# Editing a minibinder against maltose O-acetyltransferase

The target is maltose O-acetyltransferase from the Terrabacteria group.

Target sequence: MVEIGNNVQIPDGVTILTHGYDWSVLKGVYGNVMGSAGHVKIGNNVFIGMNSTILKGTTIGDNVIIGANSLVNKDIPSNTVVAGDPARIIMDLDTYFHKRLDVQLKEAKELVISYYEYYGEIPSKAVLSEFFWLFTDSKDNKILPKKWNETMHLVNNYNQSFKKWKESKPKFKNYDDFINWCLDDK

Starting binder: EQHLEAGDYTVPIRVKEGDESRIVQADARLEESPTLAPGEPVTVIVPLRNGDNDNSFRLVPSPAELRPL

Computed backbone of the complex, before any changes:
């Protein structure tokens, strides 16, 4: 039996086992007939990286990120990032969140610079749809551009994300301020 | 020995909606017609619509858990 909570993302190649077959070897060596079954329970707000395998009898908690190509052979506590074969806890979710925040500005700048190098053009606001919060104040922009609105709707939780944007202050005054900062080469 | 025909089946999956859960009969596709030893598990493909994405995962259940459509 499999139980899947709310907001669970399962990309291609994920395998979930509720039964095993390794008892075939034990039967061959010892003669015993054995069963191999186990429930898999997946909590709320979970991402399971592509090509990962979830073994029978495991419980994955809430707010969990599982890296690609992971083998989950044990219960995974809530609020963690895990990866590997077998999967291990890499860090708690809060630590991961702050690490991702700390690199947002760098990643946004790298996108602008590489876009300019590759296309010979400054990226439009639509190209920067994942980073609009760096240069767009909710107090000055009551209607989201189409690409921004699509980003805000991805993978559920639109109302929470919109509220977070309304509560935040952008690091840059506007798009031009951000672009100038990105291209102010030294 | 047990023969299963390739095709569409259902498998029960418990899903949560807010604070409540329910059992749904999820589609399960068996792509090839296997011959199974008694108790041998079988691999089916279960679609999972996920926002704008059409995803799937492989489930390896007991054949006793499958129901033909």
């Amino acid at each position: 039996m499999v139980e899947i909570g709310n907001n669970v993302q399962i990309p291609d190649g994920v395998t979930i086992l509720t039964h095993g077959y390794d008892w075939s070897v034990l039967k061959g060596v010892y003669g015993n007939v054995m069963g191999s079954a186990g429930h898999v329970k997946i909590g709320n707000n979970v991402f399971i990286g592509m090509n990962s395998t979830i073994l029978k009898g495991t419980t994955i908690g809430d707010n969990v990120i599982i890296g690609a190509n992971s083998l989950v052979n044990k219960d995974i506590p809530s609020n963690t990032v895990v990866a590997g074969d077998p999967a291990r806890i890499i860090m708690d979710l809060d630590t991961y969140f702050h690490k991702r925040l700390d690199v947002q500005l760098k990643e946004a700048k790298e996108l602008v610079i590489s876009y300019y190098e590759y296309y010979g053009e400054i990226p439009s606001k639509a190209v920067l749809s994942e980073f609009f919060w760096l240069f767009t104040d909710s107090k000055d922009n009551k209607i989201l551009p189409k690409k921004w609105n699509e980003t805000m709707h991805l993978v559920n939780n639109y109302n929470q994300s919109f509220k977070k944007w309304k509560e935040s202050k952008p690091k840059f005054k506007n798009y031009d301020d951000f672009i100038n900062w990105c291209l102010d080469d030294k | 020995e047990q023969h299963l025909e390739a095709g569409d089946y259902t498998v029960p999956i418990r899903v949560k909606e807010g604070d409540e859960s329910r059992i749904v009969q999820a589609d399960a596709r068996l792509e090839e017609s296997p011959t199974l030893a008694p108790g041998e598990p079988v691999t089916v493909i279960v679609p999972l619509r996920n926002g704008d994405n059409d995803n799937s995962f492989r489930l390896v259940p007991s054949p006793a858990e499958l129901r033909p459509l």

The structures and all effects on binding described here are computational predictions, not measurements.

## Step 1: R14W

R14W leaves the binder's ranking essentially unchanged. Arg14, on the binder's first strand, hydrogen-bonds backbone to backbone with target Val2 and Ile4 and rests against target Glu3. Tryptophan keeps all of this and also reaches Met1, while a few peripheral contacts shift. The main chain probably does the work here, leaving the side chain free to vary. The starting design remains the incumbent.

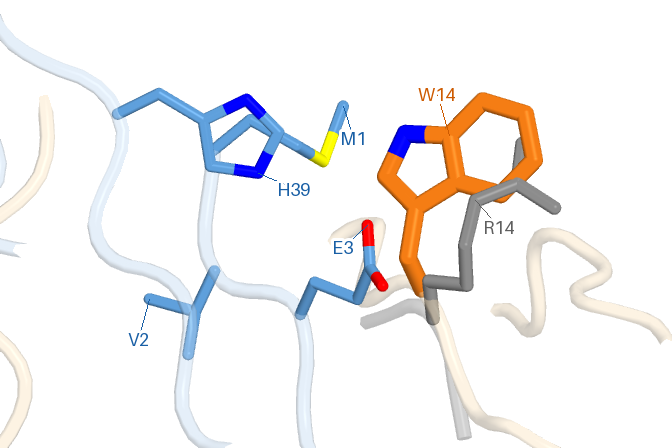
R14W beside target Met1, Val2 and Glu3, with the old side chain in gray, the new one in orange and target residues in blue. Dashes in these pictures mark polar contacts in a single prediction; only those that persist from model to model count as bonds in the text.

## Step 2: L59K

With L59K, the design underperforms in silico. Leu59, on the binder's fourth strand, lies against target Ile16, and with lysine there the complex can no longer be modelled with confidence. A likely reason is that a charged amine is costly to bury against an aliphatic surface. Leucine stays.

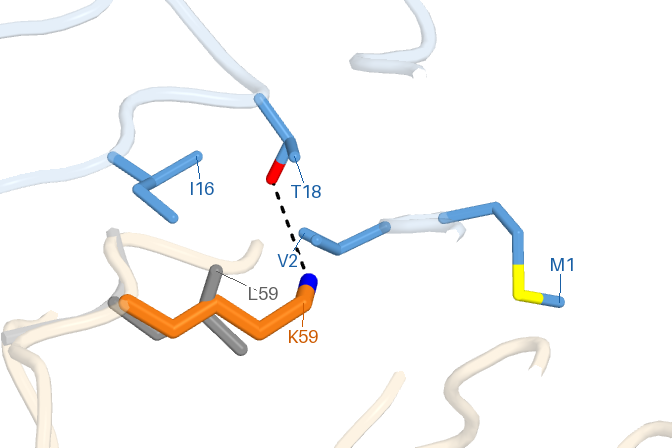
L59K with target Met1, Val2, Ile16 and Thr18.

## Step 3: F57Y

The predicted effect of F57Y is neutral. Binder Phe57, also on the fourth strand, sits in a hydrophobic patch formed by target Ile4, Ile10, Val14 and Ile16, and tyrosine touches the same residues. Elsewhere the binder gains contacts with target Glu3 and Val8 but loses its hydrogen bonds to Asn6. The patch seems to accept the hydroxyl without rewarding it, and the incumbent stands.

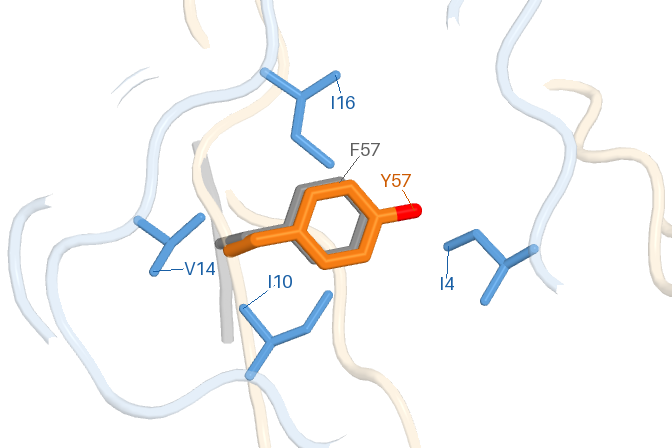
F57Y among target Ile4, Ile10, Val14 and Ile16.

## Step 4: E40D

E40D ranks level with the incumbent. Glu40, in a binder loop, leans on target Tyr21, which the shorter aspartate only grazes. Binder Val60 and Pro61 pick up contacts with that tyrosine, perhaps making up the difference, and the hydrogen bond from binder Glu17 to target Asn6 lapses. The edit is not kept.

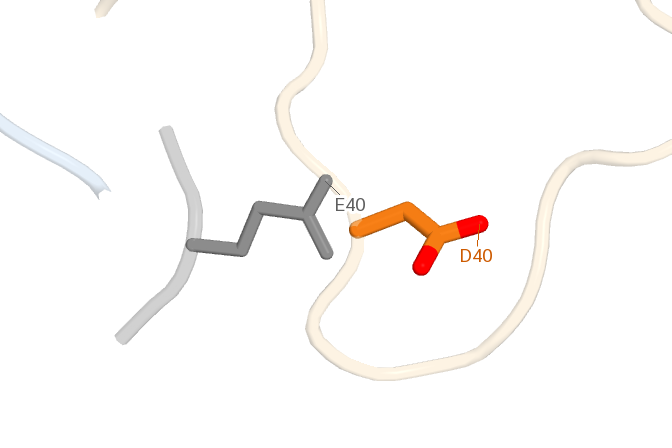
E40D, with the old binder superposed on the new pose and no target residue near enough to be drawn.

## Step 5: F57E + P61L

The pair F57E + P61L ranks lower. In the incumbent, Phe57 covers the target's hydrophobic patch and Pro61 just brushes target Thr18 and His19. The variant has no reliable pose from which to read new contacts. A carboxylate among isoleucine and valine side chains is chemically suspect, but the edits arrive together and neither can be blamed alone. Both are dropped.

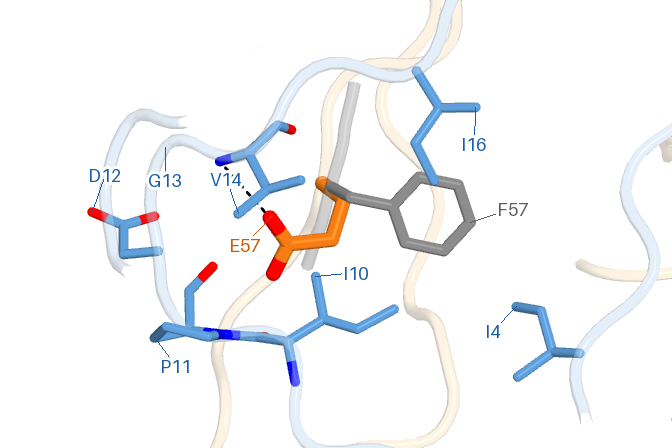
F57E with nearby target residues, including Ile4, Ile10, Val14 and Ile16.

## Step 6: S62D

S62D makes no appreciable difference in silico. Ser62, in the loop after the binder's fourth strand, touches target His19 and forms a backbone hydrogen bond with it. Aspartate keeps the contact but not the bond. Farther away, binder Arg14 gains a salt bridge to target Glu3, while contacts with Ile4 and Asn6 thin out. These changes may simply cancel, and serine is retained.

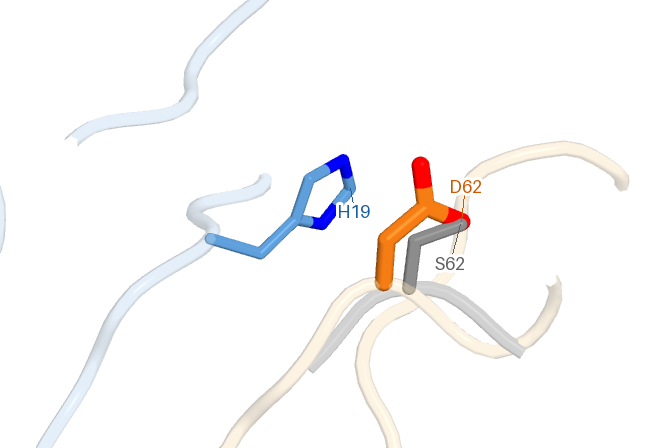
S62D next to target His19.

## Step 7: P61I

P61I outperforms the incumbent in silico by a wide margin. The contacts do not explain it, since isoleucine, like proline, only skims target Thr18 and His19.

The backbone offers a possible reason. Position 61 ends the binder's fourth strand, directly after Val60, whose main chain hydrogen-bonds to target Ile16, Thr18 and His19. Proline has no amide hydrogen and restricts the chain's geometry, whereas β-branched isoleucine favors an extended conformation. The edit may therefore steady the strand that pairs with the target. This design becomes the incumbent.

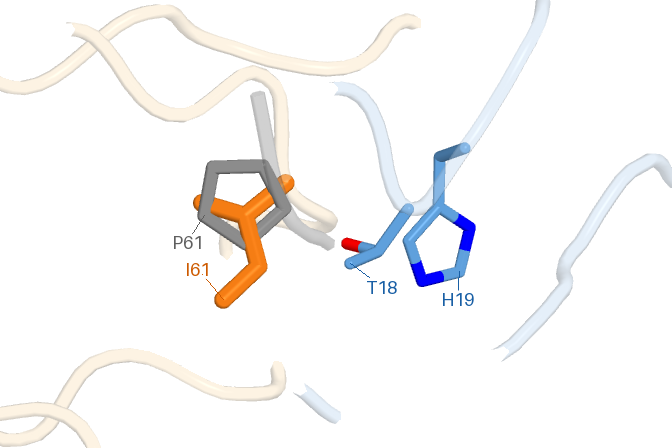
P61I alongside target Thr18 and His19.

## Step 8: P47S

For P47S, the predicted effect is positive. Position 47 lies on the binder's third strand and makes no consistent contact with the target as either proline or serine. The only interface change is the loss of a hydrogen bond from binder Asn50 to the backbone of target Val8, which hardly accounts for a gain. Removing another strand proline may help the binder's own sheet. P47S is carried forward with P61I.

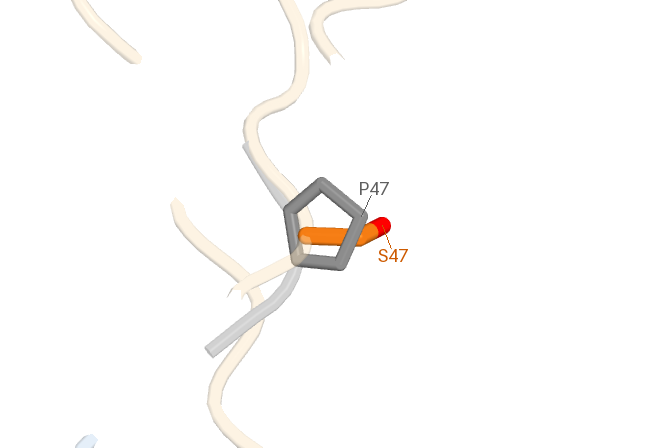
P47S, with no target residue close enough to be drawn.

## Step 9: F57L

F57L underperforms in silico. Leucine still meets target Ile10 and Ile16 but no longer reaches Ile4 or Val14. Binder Ile13 also loses touch with target Ile4, and binder Asn55 loses its hydrogen bond to the Ile10 backbone. Given that tyrosine is tolerated, hydrophobicity alone appears insufficient: the patch seems to need the breadth of an aromatic ring. Phe57 stays.

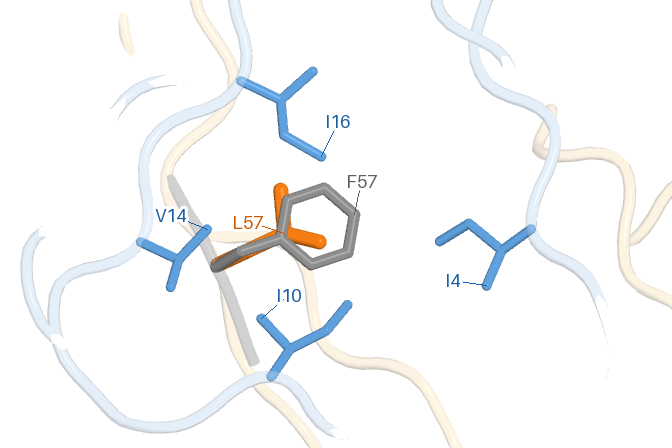
F57L against target Ile4, Ile10, Val14 and Ile16.

## Step 10: S21E + N50H

Together, S21E + N50H rank higher than the incumbent. Position 21, on the binder's second strand, has no lasting target contact before or after. On the third strand, Asn50, which in the incumbent hydrogen-bonds to the backbone of target Gly5, gives way to a histidine that sits only loosely by Ile4, Gly5 and Asn6. Nothing in these contacts explains the gain, and it cannot be assigned to either edit. Both join the incumbent.

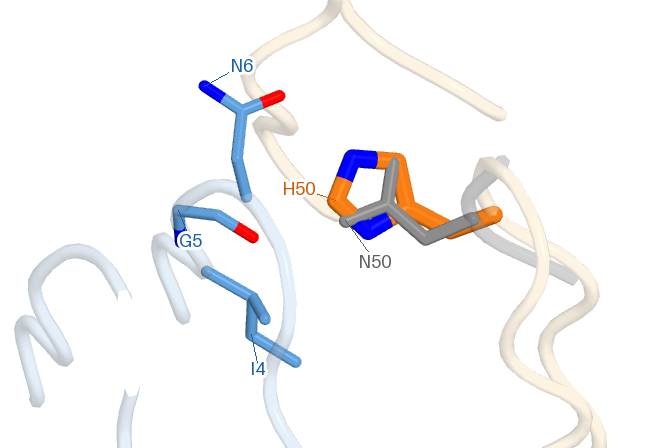
N50H near target Ile4, Gly5 and Asn6.

## Step 11: R58F

The ranking hardly moves with R58F. Binder Arg58 pairs through its backbone with target Val14 and Ile16 and lays its side chain on Thr15. Phenylalanine preserves this and adds Gly13, while binder Pro41 comes against target His19. As at position 14, an aromatic can replace arginine, presumably because the strand pairing matters more than the side chain. The incumbent is unchanged.

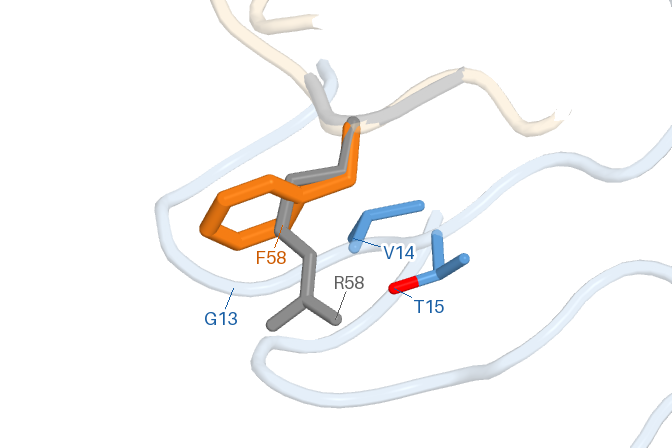
R58F with target Gly13, Val14 and Thr15.

## Step 12: K16R

K16R neither outperforms nor underperforms in silico. Lys16, on the binder's first strand, shares a main-chain hydrogen bond with target Ile4 and touches Gly5. Arginine does the same and extends to Asn6. The swap keeps the charge and the backbone pairing, which may be why the extra reach counts for little. Lysine is kept.

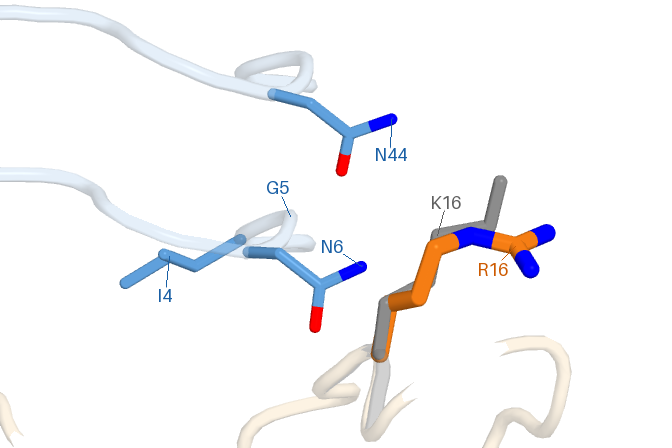
K16R beside target Ile4, Gly5, Asn6 and Asn44.

## Step 13: P12V + L59W

P12V + L59W has a negligible predicted effect. On the binder's first strand, Pro12 makes glancing contact with target Met1, and valine makes none that persists. At position 59, tryptophan gives up leucine's contact with target Ile16, lies instead against Met1, Val2 and Thr18, and hydrogen-bonds to Thr18. Set against the lysine result, this suggests the site accepts largely nonpolar side chains of different sizes, although the two edits could mask each other. Neither is adopted.

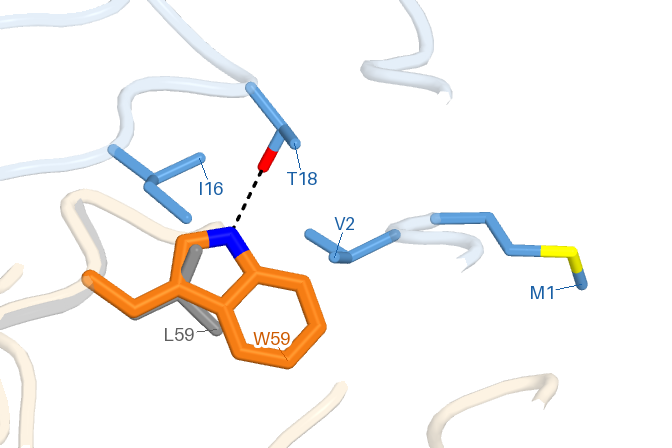
L59W with target Met1, Val2, Ile16 and Thr18.

## Step 14: H50N + S62R

With H50N + S62R, the predicted effect is negative. Restoring binder Asn50 brings back the hydrogen bond to the backbone of target Gly5, and Arg62 keeps serine's contact and backbone hydrogen bond with target His19. The contacts thus give no reason for the drop. Histidine may be preferable at 50, or arginine unwelcome at 62, but this variant cannot separate the two. The incumbent keeps His50 and Ser62.

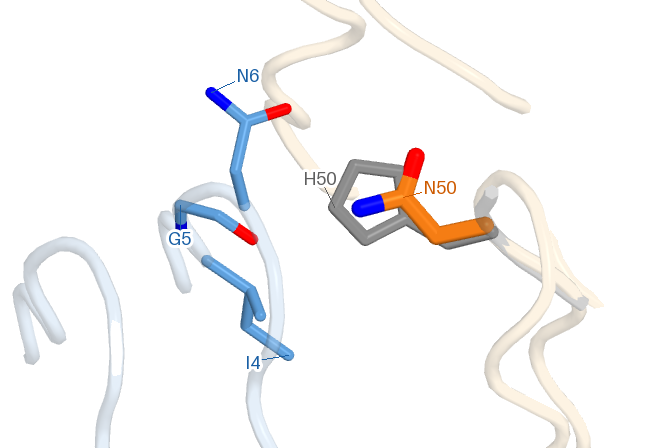
H50N near target Ile4, Gly5 and Asn6.

## Step 15: E40I

E40I ranks lower than the incumbent. Isoleucine touches target Tyr21 as glutamate does, and binder Pro41 gains a contact with His19, but the backbone hydrogen bond from binder Pro38 to Tyr21 disappears. Since aspartate is tolerated in step 4, this loop may prefer a polar or acidic residue, with a branched hydrophobe disturbing how it presents its backbone. Glu40 stays.

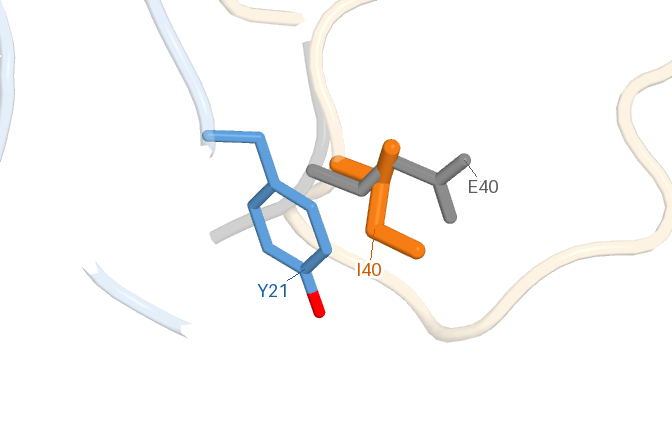
E40I next to target Tyr21.

## The resulting design

The best design is the incumbent from step 10, carrying S21E + P47S + N50H + P61I. It ranks far higher than the starting binder, and its interface is predicted with confidence.

Final binder: EQHLEAGDYTVPIRVKEGDEERIVQADARLEESPTLAPGEPVTVIVSLRHGDNDNSFRLVISPAELRPL

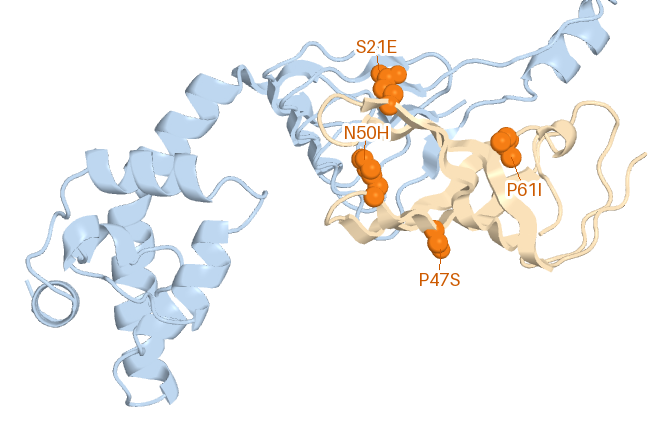
The final complex, with the target in pale blue, the binder in pale orange and side chains that differ from the start as orange spheres.

## What this target wants from a binder

The predictions favor a binder that pairs with the target's strands through its main chain. Binder Arg14 and Lys16 pair with target Val2 and Ile4, while Arg58 and Val60 follow the stretch from Val14 to His19. The side chains at 14, 16 and 58 tolerate the replacements tried, but their added contacts bring no predicted gain.

Side-chain demands are clearest on the fourth strand. Position 57 favors an aromatic ring, phenylalanine or tyrosine, spanning target Ile4, Ile10, Val14 and Ile16, and position 59 favors a nonpolar residue. Around this core, polar binder residues supply hydrogen bonds: Asn53 and Asn55 to the target backbone at Val8 and Ile10, and Asp52 to Asn156. Binder Ser62 meets target His19, and the loop from Pro38 to Pro41 meets Tyr21, with an acidic residue preferred at 40.

The predictions argue against leucine at 57, isoleucine at 40, and charge at 59 and probably at 57. They also favor replacing the strand prolines at 61 and 47, with isoleucine and serine respectively, though the variant that removes Pro12 shows no such benefit. None of the retained edits makes a firm target contact, which suggests that the predicted gains come from better supporting the interface the binder already has.